# Reshaping a nanobody against a DUF4160 domain protein

The target is a DUF4160 domain-containing protein from Sphingomonas, and the binder is a nanobody. Both are numbered sequentially along the chain shown, not by an antibody scheme. Everything said here about structure or binding comes from computational prediction; nothing was measured.

Target sequence: MPTVIIIDGIRIEIYTDDHPPPHFHVKAGGMRAKFDISTGELLQGSLDKRSMRKVRQWMRFNGDLLMQVWISSRPR

Starting nanobody sequence: QVQLVESGGGLVQAGGSLRLSCAASGYTSGIYKMGWFRQAPGKEREGVAAMYWSSGSTLYADSVKGRFTISRDKGKNTVYLQMDSLKPEDTATYYCAALERIGDSLYLYHWGQGTQVTVSS

Predicted starting complex, target first:
Amino acid sequence: MPTVIIIDGIRIEIYTDDHPPPHFHVKAGGMRAKFDISTGELLQGSLDKRSMRKVRQWMRFNGDLLMQVWISSRPR
Amino acid sequence: QVQLVESGGGLVQAGGSLRLSCAASGYTSGIYKMGWFRQAPGKEREGVAAMYWSSGSTLYADSVKGRFTISRDKGKNTVYLQMDSLKPEDTATYYCAALERIGDSLYLYHWGQGTQVTVSS
Repeated sequence: MPTVIIIDGIRIEIYTDDHPPPHFHVKAGGMRAKFDISTGELLQGSLDKRSMRKVRQWMRFNGDLLMQVWISSRPR
Repeated sequence: QVQLVESGGGLVQAGGSLRLSCAASGYTSGIYKMGWFRQAPGKEREGVAAMYWSSGSTLYADSVKGRFTISRDKGKNTVYLQMDSLKPEDTATYYCAALERIGDSLYLYHWGQGTQVTVSS
């Protein structure tokens, strides 16, 4: 079961036991994308322009939260 | 539900100071992080300052480091933003934000209505 973060109609999901590098999934407006937590790079998929800007703005300030959730979602 | 009420905004000359307050009420036991975002006309909302509620650890946007200080009154579920050395580029609507952790796997942002800060040159 993923950890879910909801902001401004954007759904962010961080899955347990997912493959490196640390990343998160975004669902917005019926579109899906994956982002690298450390670099902010779009790894897969796409979002509409507004959702893309929202995600990038939010993740610049909240990268430490995303990484904390990624680390705590890892089995040993 | 968590409810957030901001106050303390206003008009101030460059170089001046303001102090914002945000009180959380309702279902506050799950607050994980509280802080401030801001949005200027024609721009996207950006993070300003935040505090992890349990540890008290703080973080700031680079543009406000050394000028803004976030603090809290944990007993009142209230966060404050002291804004010193204000610049015209700090002009924005400032929104209180609370990140609620629900159970193990859900984080939900709550937003205040916003308070206007206008810095005149």

## Leu59Lys with Tyr107Phe

This variant makes two replacements. In CDR2, Leu59 packs on the target's Phe61. In CDR3, Tyr107 packs on target residues Thr3, Ile5, Leu65 and Val69, while its backbone hydrogen-bonds with Val4 and Ile6.

Would Leu59Lys plus Tyr107Phe likely compromise the nanobody's hold on the target?

Prediction: Unlikely; the hold would probably tighten by a large margin. Lys59 still packs on Phe61, and its side chain adds a hydrogen bond to that residue's backbone and a salt bridge with Asp64. Phe107 keeps its backbone bonds and most of its packing, but loses Leu65. A positive charge beside Asp64 is a plausible source of the gain, though the pair was not separated. Both replacements carry forward.

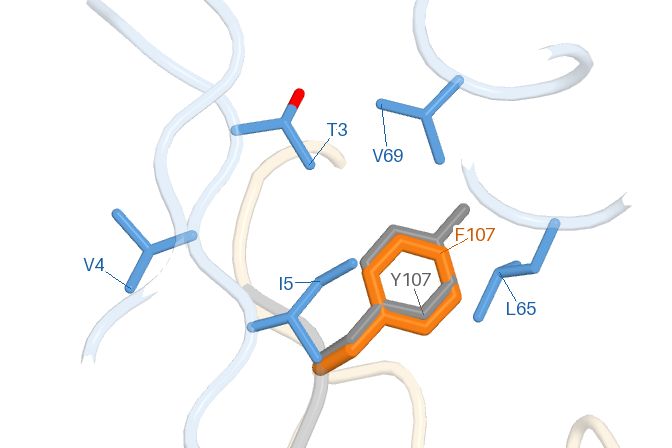
Tyr107Phe in CDR3, with the old side chain in gray, the new one in orange, and target residues Thr3, Val4, Ile5, Leu65 and Val69 in blue. Throughout, dashed lines are the polar contacts of just the one model drawn; only those that persist from model to model count as bonds in the text.

## Leu108Tyr

Next door in CDR3, Leu108 of the current lead packs on the target's Ile6, in the strand that CDR3 runs along.

Is Leu108Tyr a neutral change as far as binding goes?

Prediction: No, it's beneficial. Tyr108 packs on the same Ile6, and its larger aromatic side chain may simply cover more of it. Contacts shift elsewhere too: the binder's Phe37 moves from Trp58 to Phe61, its Glu44 from Arg53 to Gln57, and Tyr32 loses a hydrogen bond to Gln68. Tyr108 joins the lead.

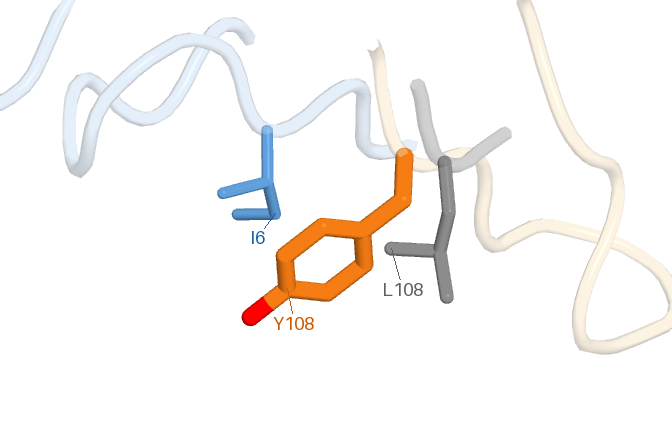
Leu108Tyr beside the target's Ile6.

## Tyr52Trp

Tyr52 sits in CDR2, where it hydrogen-bonds to Asp64 on the target.

Is the nanobody predicted to be a worse binder after Tyr52Trp than the current lead is?

Prediction: No, it binds about the same. Trp52 gives up the bond to Asp64 and packs on the target's Leu65 and Gln68 instead. The lost hydrogen bond was probably not worth much in the model. The lead keeps Tyr52.

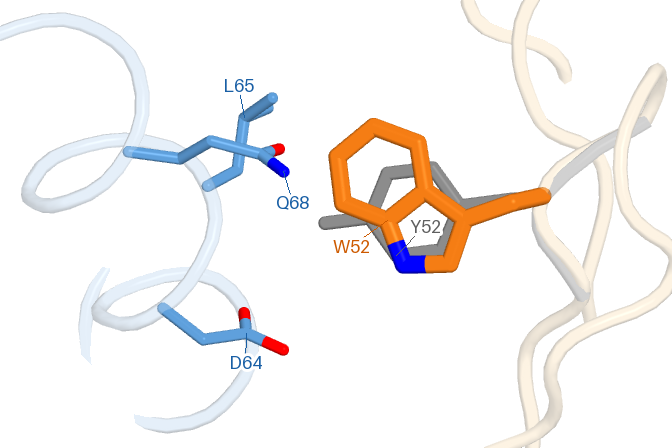
Tyr52Trp in CDR2, with target residues Asp64, Leu65 and Gln68.

## Ser105Tyr with Tyr109Trp

Two CDR3 positions change together. Ser105 touches the target only through a backbone hydrogen bond with Val4. Tyr109 has a backbone hydrogen bond with Ile6, and its side chain packs on Ile7 and Trp58.

How is the Ser105Tyr plus Tyr109Trp variant predicted to bind the target compared with the current lead?

Prediction: It binds far more weakly. That is hard to read from the contacts: Tyr105 gains packing on the target's Met1, Trp109 keeps everything Tyr109 had, and both backbone bonds survive. Two bulkier side chains may be difficult to fit at once, but neither can be blamed separately. The lead is unchanged.

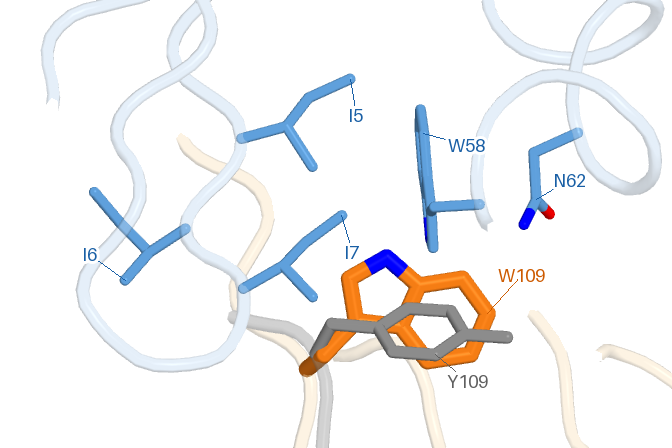
Tyr109Trp in CDR3, with target residues Ile5, Ile6, Ile7, Trp58 and Asn62.

## Gly103Ser with Ser105His

Gly103, in CDR3, has no steady contact with the target. Ser105, two residues on, still offers just its backbone bond with Val4.

Claim: the Gly103Ser plus Ser105His variant and the current lead are predicted to bind the target about equally. True or false?

Prediction: False; the variant binds better. His105 keeps the backbone bond and packs on Met1, while Ser103 still makes no steady contact. The binder's Lys33, in CDR1, also gains a salt bridge with Asp64. The added side-chain contact at 105 may help, but the two replacements were not tested apart. Both enter the lead.

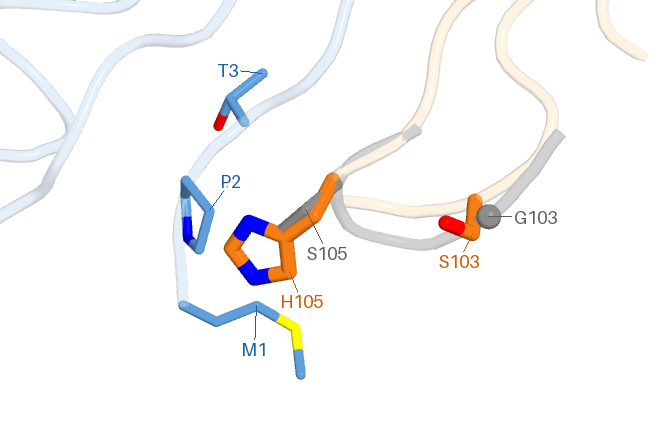
Gly103Ser and Ser105His in CDR3, with target residues Met1, Pro2 and Thr3.

## Tyr109Ser

Tyr109 is now replaced alone. In the lead, its ring packs on the target's Ile7 and Trp58, and its backbone bonds with Ile6.

Would Tyr109Ser likely compromise the hold of the nanobody on the target?

Prediction: Yes, likely compromising it. Ser109 keeps the backbone bond, and its side chain adds another hydrogen bond to the backbone of Ile6, but the packing on Ile7 and Trp58 disappears. A small polar side chain probably can't replace the surface a large ring covers there. Tyr109 stays.

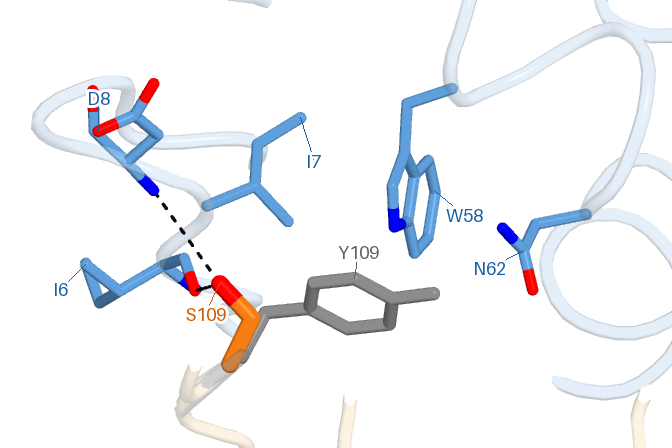
Tyr109Ser in CDR3, with target residues Ile6, Ile7, Asp8, Trp58 and Asn62.

## Lys59Arg with Tyr109Met

Lys59 holds Asp64 by a salt bridge, packs on Phe61 and hydrogen-bonds to Phe61's backbone. Tyr109 packs on Ile7 and Trp58. Here one positive charge replaces another, and a flexible, nonpolar chain replaces a ring.

Is Lys59Arg plus Tyr109Met a neutral change as far as predicted binding goes?

Prediction: No, it's detrimental. Arg59 reproduces every contact of Lys59, whereas Met109 keeps Ile7 but loses Trp58. That lost packing is a reasonable suspect, though the pairing leaves some doubt. Neither replacement is kept.

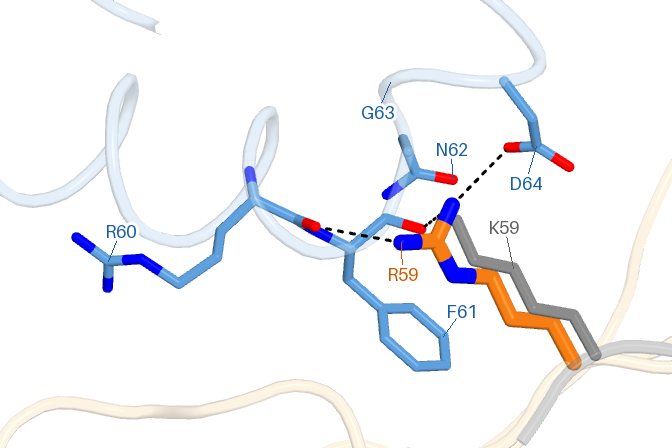
Lys59Arg in CDR2, with target residues Arg60, Phe61, Asn62, Gly63 and Asp64.

## Tyr52His with Tyr109Met

Met109 returns, this time with a change in CDR2. Tyr52 hydrogen-bonds to Asp64; Tyr109 packs on Ile7 and Trp58.

Is the nanobody a worse binder after Tyr52His plus Tyr109Met than the current lead is, according to the models?

Prediction: Yes, it binds much worse. His52 has only a marginal contact with Asp64. Met109 this time keeps both packing partners, so its own contacts don't account for the drop. Further off, Lys59 loses its salt bridge with Asp64 and Phe37 its packing on Phe61, and the weakened grip on Asp64 may contribute. The lead stands.

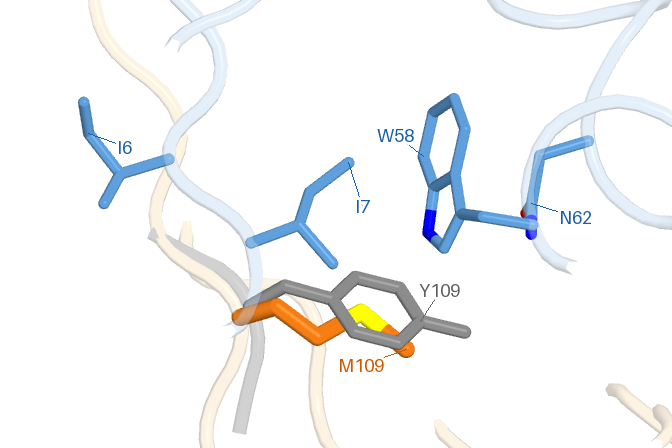
Tyr109Met in CDR3, with target residues Ile6, Ile7, Trp58 and Asn62.

## His105Ile with Phe107Met

His105 packs on Met1, and Phe107 packs on Thr3 and Ile5. Both also have backbone hydrogen bonds to the target's strand, His105 with Val4 and Phe107 with Val4 and Ile6.

How does the His105Ile plus Phe107Met variant bind the target compared with the current lead, as predicted?

Prediction: It binds more weakly than the lead. Ile105 matches the contacts of His105. Met107 holds on to Ile5 and the backbone bonds but drops Thr3, so the lost aromatic packing may matter. The test doesn't isolate it, and both original residues remain.

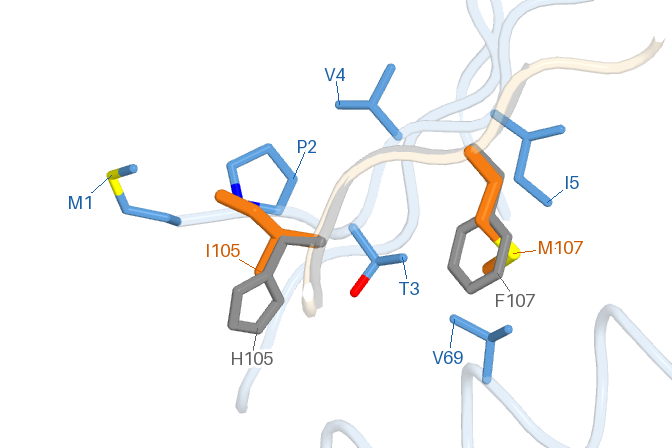
His105Ile and Phe107Met in CDR3, with target residues Met1, Pro2, Thr3, Val4, Ile5 and Val69.

## Lys59Tyr with Phe107Leu

Lys59 brings its salt bridge with Asp64, its hydrogen bond to the backbone of Phe61 and its packing on Phe61. Phe107 brings packing on Thr3 and Ile5, plus its backbone bonds.

Claim: the Lys59Tyr plus Phe107Leu variant and the current lead are predicted to bind the target about equally. True or false?

Prediction: False; the variant binds far worse. Tyr59 retains only the packing on Phe61, and Leu107 loses Thr3. Tyr109 picks up Ile5 and a hydrogen bond to Asn62, without rescuing the result. Losing the charge opposite Asp64 probably hurts, but the share owed to each replacement is unknown. The lead is unaltered.

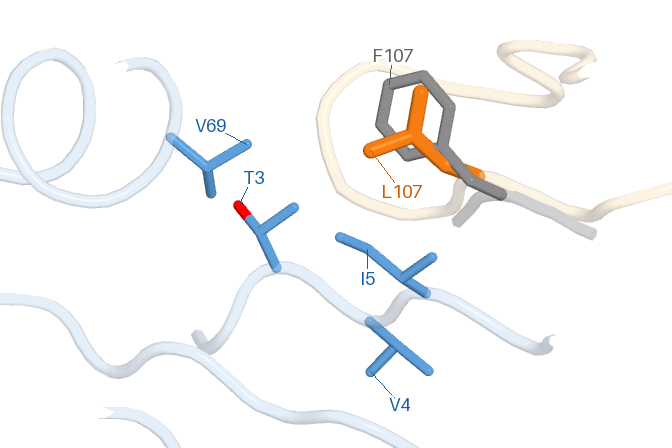
Phe107Leu in CDR3, with target residues Thr3, Val4, Ile5 and Val69.

## Tyr52Leu with Tyr109Phe

Tyr52 hydrogen-bonds to Asp64. Tyr109 packs on Ile7 and Trp58, and Phe109 would keep the ring while removing the hydroxyl.

Would Tyr52Leu plus Tyr109Phe likely compromise the hold of the nanobody on the target?

Prediction: Yes, and severely. Leu52 has no steady contact, while Phe109 shows the same packing and backbone bond as Tyr109. The contacts don't explain so large a drop. Losing the polar hydroxyl at 109 may be part of it, but that is only a guess. Both tyrosines stay.

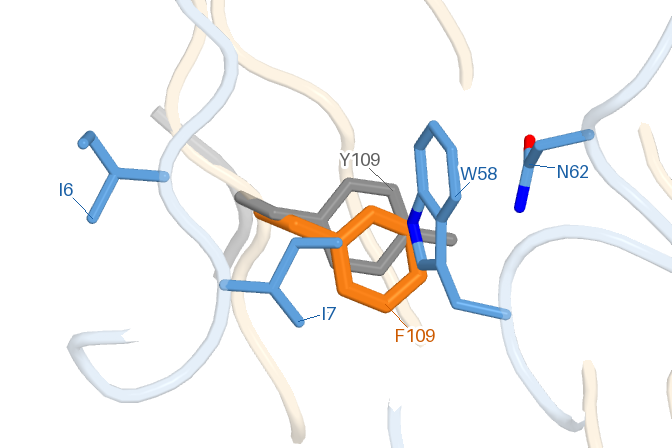
Tyr109Phe in CDR3, with target residues Ile6, Ile7, Trp58 and Asn62.

## Tyr32Ser with Phe107Val

Tyr32, in CDR1, makes only slight contact with the target's Leu65 in the current lead. Phe107 packs on Thr3 and Ile5.

Is Tyr32Ser plus Phe107Val a neutral change as far as predicted binding goes?

Prediction: No, it's strongly detrimental. Ser32 has no steady contact, and Val107 keeps Ile5 and the backbone bonds but loses Thr3. Valine is much smaller than phenylalanine, so poorer filling at 107 is a likely cause, still to be separated from the change at 32. Neither is adopted.

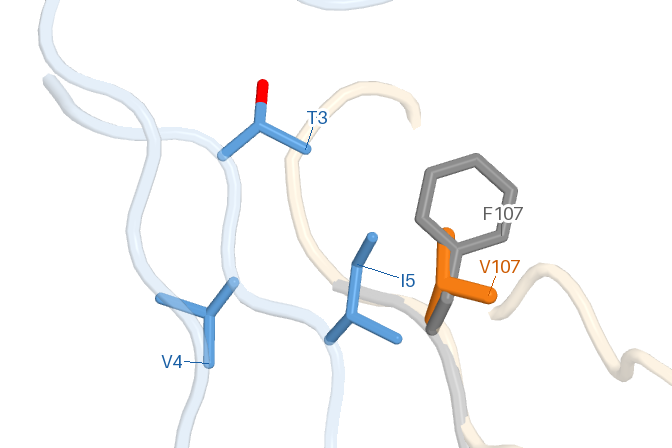
Phe107Val in CDR3, with target residues Thr3, Val4 and Ile5.

## Leu99Phe

Leu99, at the start of CDR3, packs on the target's Leu65.

Is the nanobody predicted to be a worse binder after Leu99Phe than the current lead is?

Prediction: Yes, it binds far worse. Phe99 actually touches more, packing on both Ile5 and Leu65, although Lys33 loses its salt bridge with Asp64. The contacts don't account for the size of the drop; perhaps the larger ring fits poorly. Leu99 is retained.

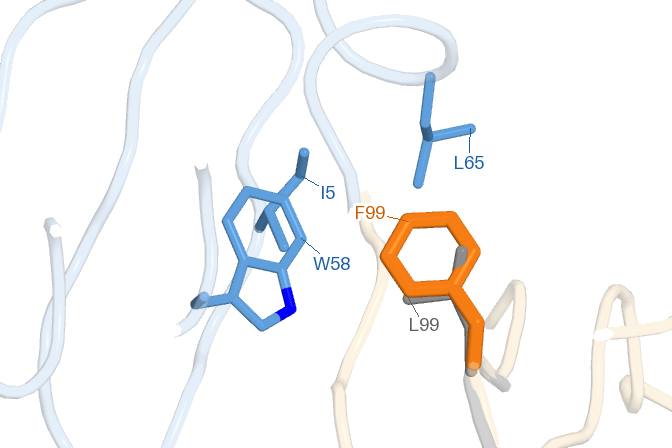
Leu99Phe in CDR3, with target residues Ile5, Trp58 and Leu65.

## Phe107Trp with Tyr108His

Phe107 packs on Thr3 and Ile5, and its neighbor Tyr108 packs on Ile6. Both replacements are ring-bearing, one larger and one smaller and more polar.

How is the Phe107Trp plus Tyr108His variant predicted to bind the target compared with the current lead?

Prediction: It binds far more weakly. Trp107 and His108 reproduce the contacts they inherit; only Lys33's salt bridge with Asp64 goes missing. Tryptophan may be too bulky at 107, but the contacts can't confirm that or separate the two. The lead keeps Phe107 and Tyr108.

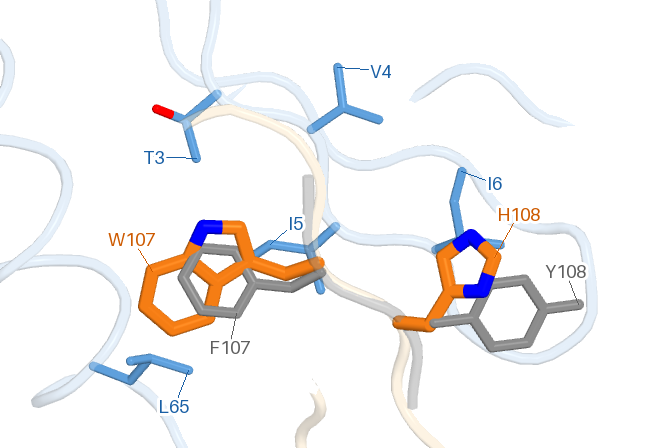
Phe107Trp and Tyr108His in CDR3, with target residues Thr3, Val4, Ile5, Ile6 and Leu65.

## Tyr52Asp

Position 52 is now changed alone, replacing a tyrosine that hydrogen-bonds to Asp64 with a negatively charged residue.

Claim: the Tyr52Asp variant and the current lead are predicted to bind the target about equally. True or false?

Prediction: True, about equally. Asp52 makes no steady contact, and Lys33 loses both its hydrogen bond to Asn62 and its salt bridge with Asp64. Lys59 adds packing on Asp64. That so much can go at no predicted cost suggests Tyr52's own bond contributes little. The lead remains as it was.

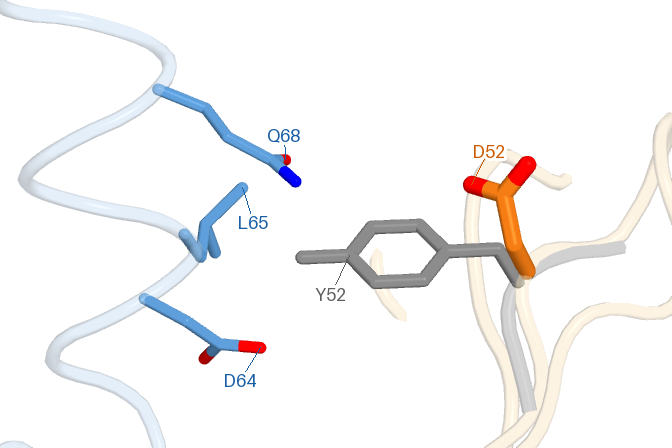
Tyr52Asp in CDR2, with target residues Asp64, Leu65 and Gln68.

## Phe107Val

Valine returns at 107, now with Tyr32 intact. Phe107 packs on Thr3 and Ile5 and has backbone bonds with Val4 and Ile6.

Would Phe107Val likely compromise the hold of the nanobody on the target?

Prediction: Yes, to a large degree. The model doesn't settle on a reliable placement, so there are no new contacts to interpret. Still, valine alone is enough for a large predicted loss, probably because it is too small to replace the ring. Phe107 stays.

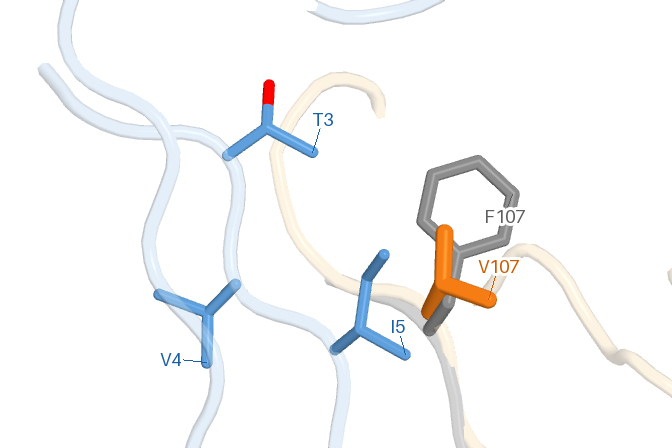
Phe107Val as a single replacement, with target residues Thr3, Val4 and Ile5.

## Leu106Gln with Tyr109Trp

Leu106, in CDR3, packs on Val4 of the target. Tyr109 packs on Ile7 and Trp58.

Is Leu106Gln plus Tyr109Trp a neutral change as far as predicted binding goes?

Prediction: Yes, neutral. Gln106 has little remaining contact with Val4, while Trp109 keeps Ile7 and Trp58 and adds Asn62. A loss at one position may be offset by a gain at the other, though either change could be harmless by itself. The lead is not replaced.

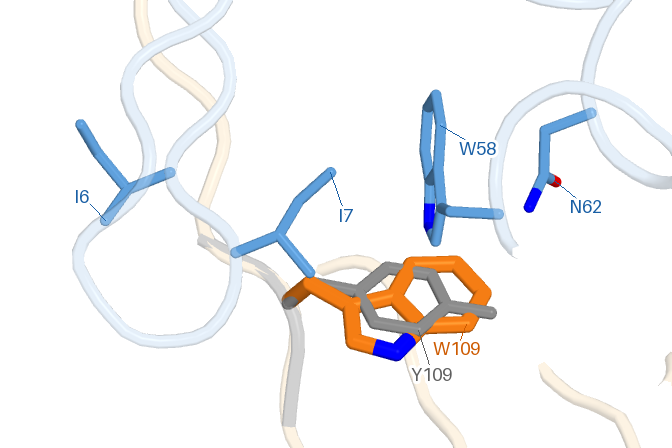
Tyr109Trp in CDR3, with target residues Ile6, Ile7, Trp58 and Asn62.

## Tyr32Asn

Tyr32 changes alone here. Its contact with the target, at Leu65, is slight.

Is the nanobody a worse binder after Tyr32Asn than the current lead is, as modelled?

Prediction: No, it binds about the same. Asn32 has no steady contact, and Lys33 loses its salt bridge with Asp64. Tyr32 was contributing little contact, so there was probably little to lose. The lead keeps it.

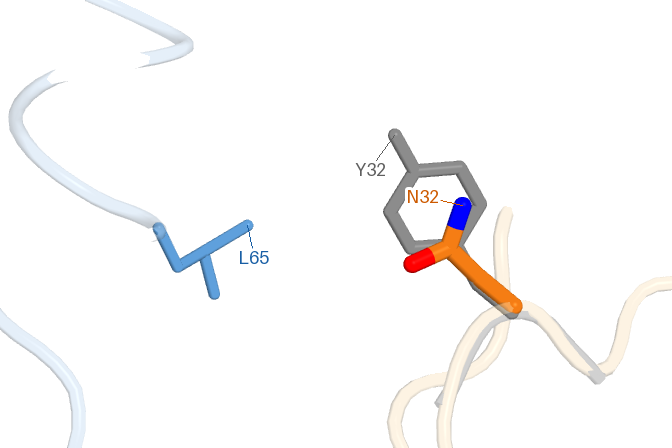
Tyr32Asn in CDR1, with the target's Leu65.

## Leu106Met

Leu106 packs on the target's Val4. Methionine is also nonpolar and similar in size.

How does the Leu106Met variant bind the target compared with the current lead, as predicted?

Prediction: It binds just as the lead does. Met106 packs on Val4 too, and one nonpolar side chain probably does the job as well as the other. Leu106 remains.

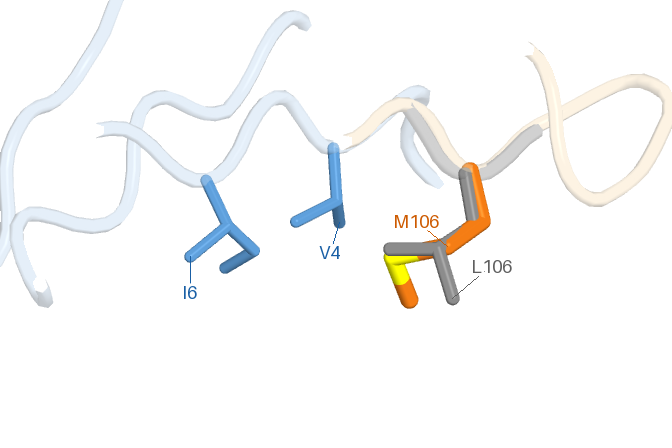
Leu106Met in CDR3, with target residues Val4 and Ile6.

## The best design

The best design overall is the one reached with Gly103Ser and Ser105His. It also carries Leu59Lys, Tyr107Phe and Leu108Tyr, and is predicted to bind far better than the starting nanobody.

Final nanobody sequence: QVQLVESGGGLVQAGGSLRLSCAASGYTSGIYKMGWFRQAPGKEREGVAAMYWSSGSTKYADSVKGRFTISRDKGKNTVYLQMDSLKPEDTATYYCAALERISDHLFYYHWGQGTQVTVSS

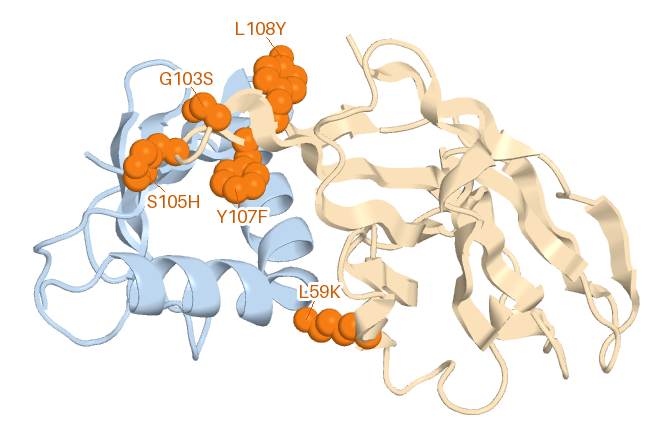
The whole final complex, with the target in pale blue, the binder in pale orange, and the side chains that differ from the start as orange spheres.

## What this target wants from a binder

The predictions favor a CDR3 that lies along the target's strand from Thr3 to Ile7, held by backbone hydrogen bonds from binder positions 105, 107 and 109. Those bonds are not sufficient: several much weaker variants keep them all.

Position 107 appears the most demanding. Phenylalanine suits Thr3 and Ile5; valine alone is predicted to cost a great deal, and leucine, methionine and tryptophan each appear only in weaker pairs. At 109, a large aromatic side chain against Ile7 and Trp58 is the safer choice. Serine alone weakens the predicted hold, methionine appears only in losing pairs, and phenylalanine's one failure is confounded. Tryptophan had mixed results in pairs.

At 108, tyrosine over Ile6 is favored over leucine. At 99, leucine is preferred to phenylalanine. At 105, histidine against Met1 belongs to a winning pair, but its own share is unproven.

On the helical side, position 59 favors a positive charge near Asp64. Lysine arrived in a winning pair, arginine makes the same contacts, and tyrosine, which lacks the charge, sits in a much weaker pair.

Positions 32, 52 and 106 look more forgiving, since each accepts at least one single replacement at no predicted cost. What the predictions advise against is shrinking the rings at 107 and 109, or assuming that more contacts mean a tighter hold: Phe99 gains one and is still predicted to bind far worse.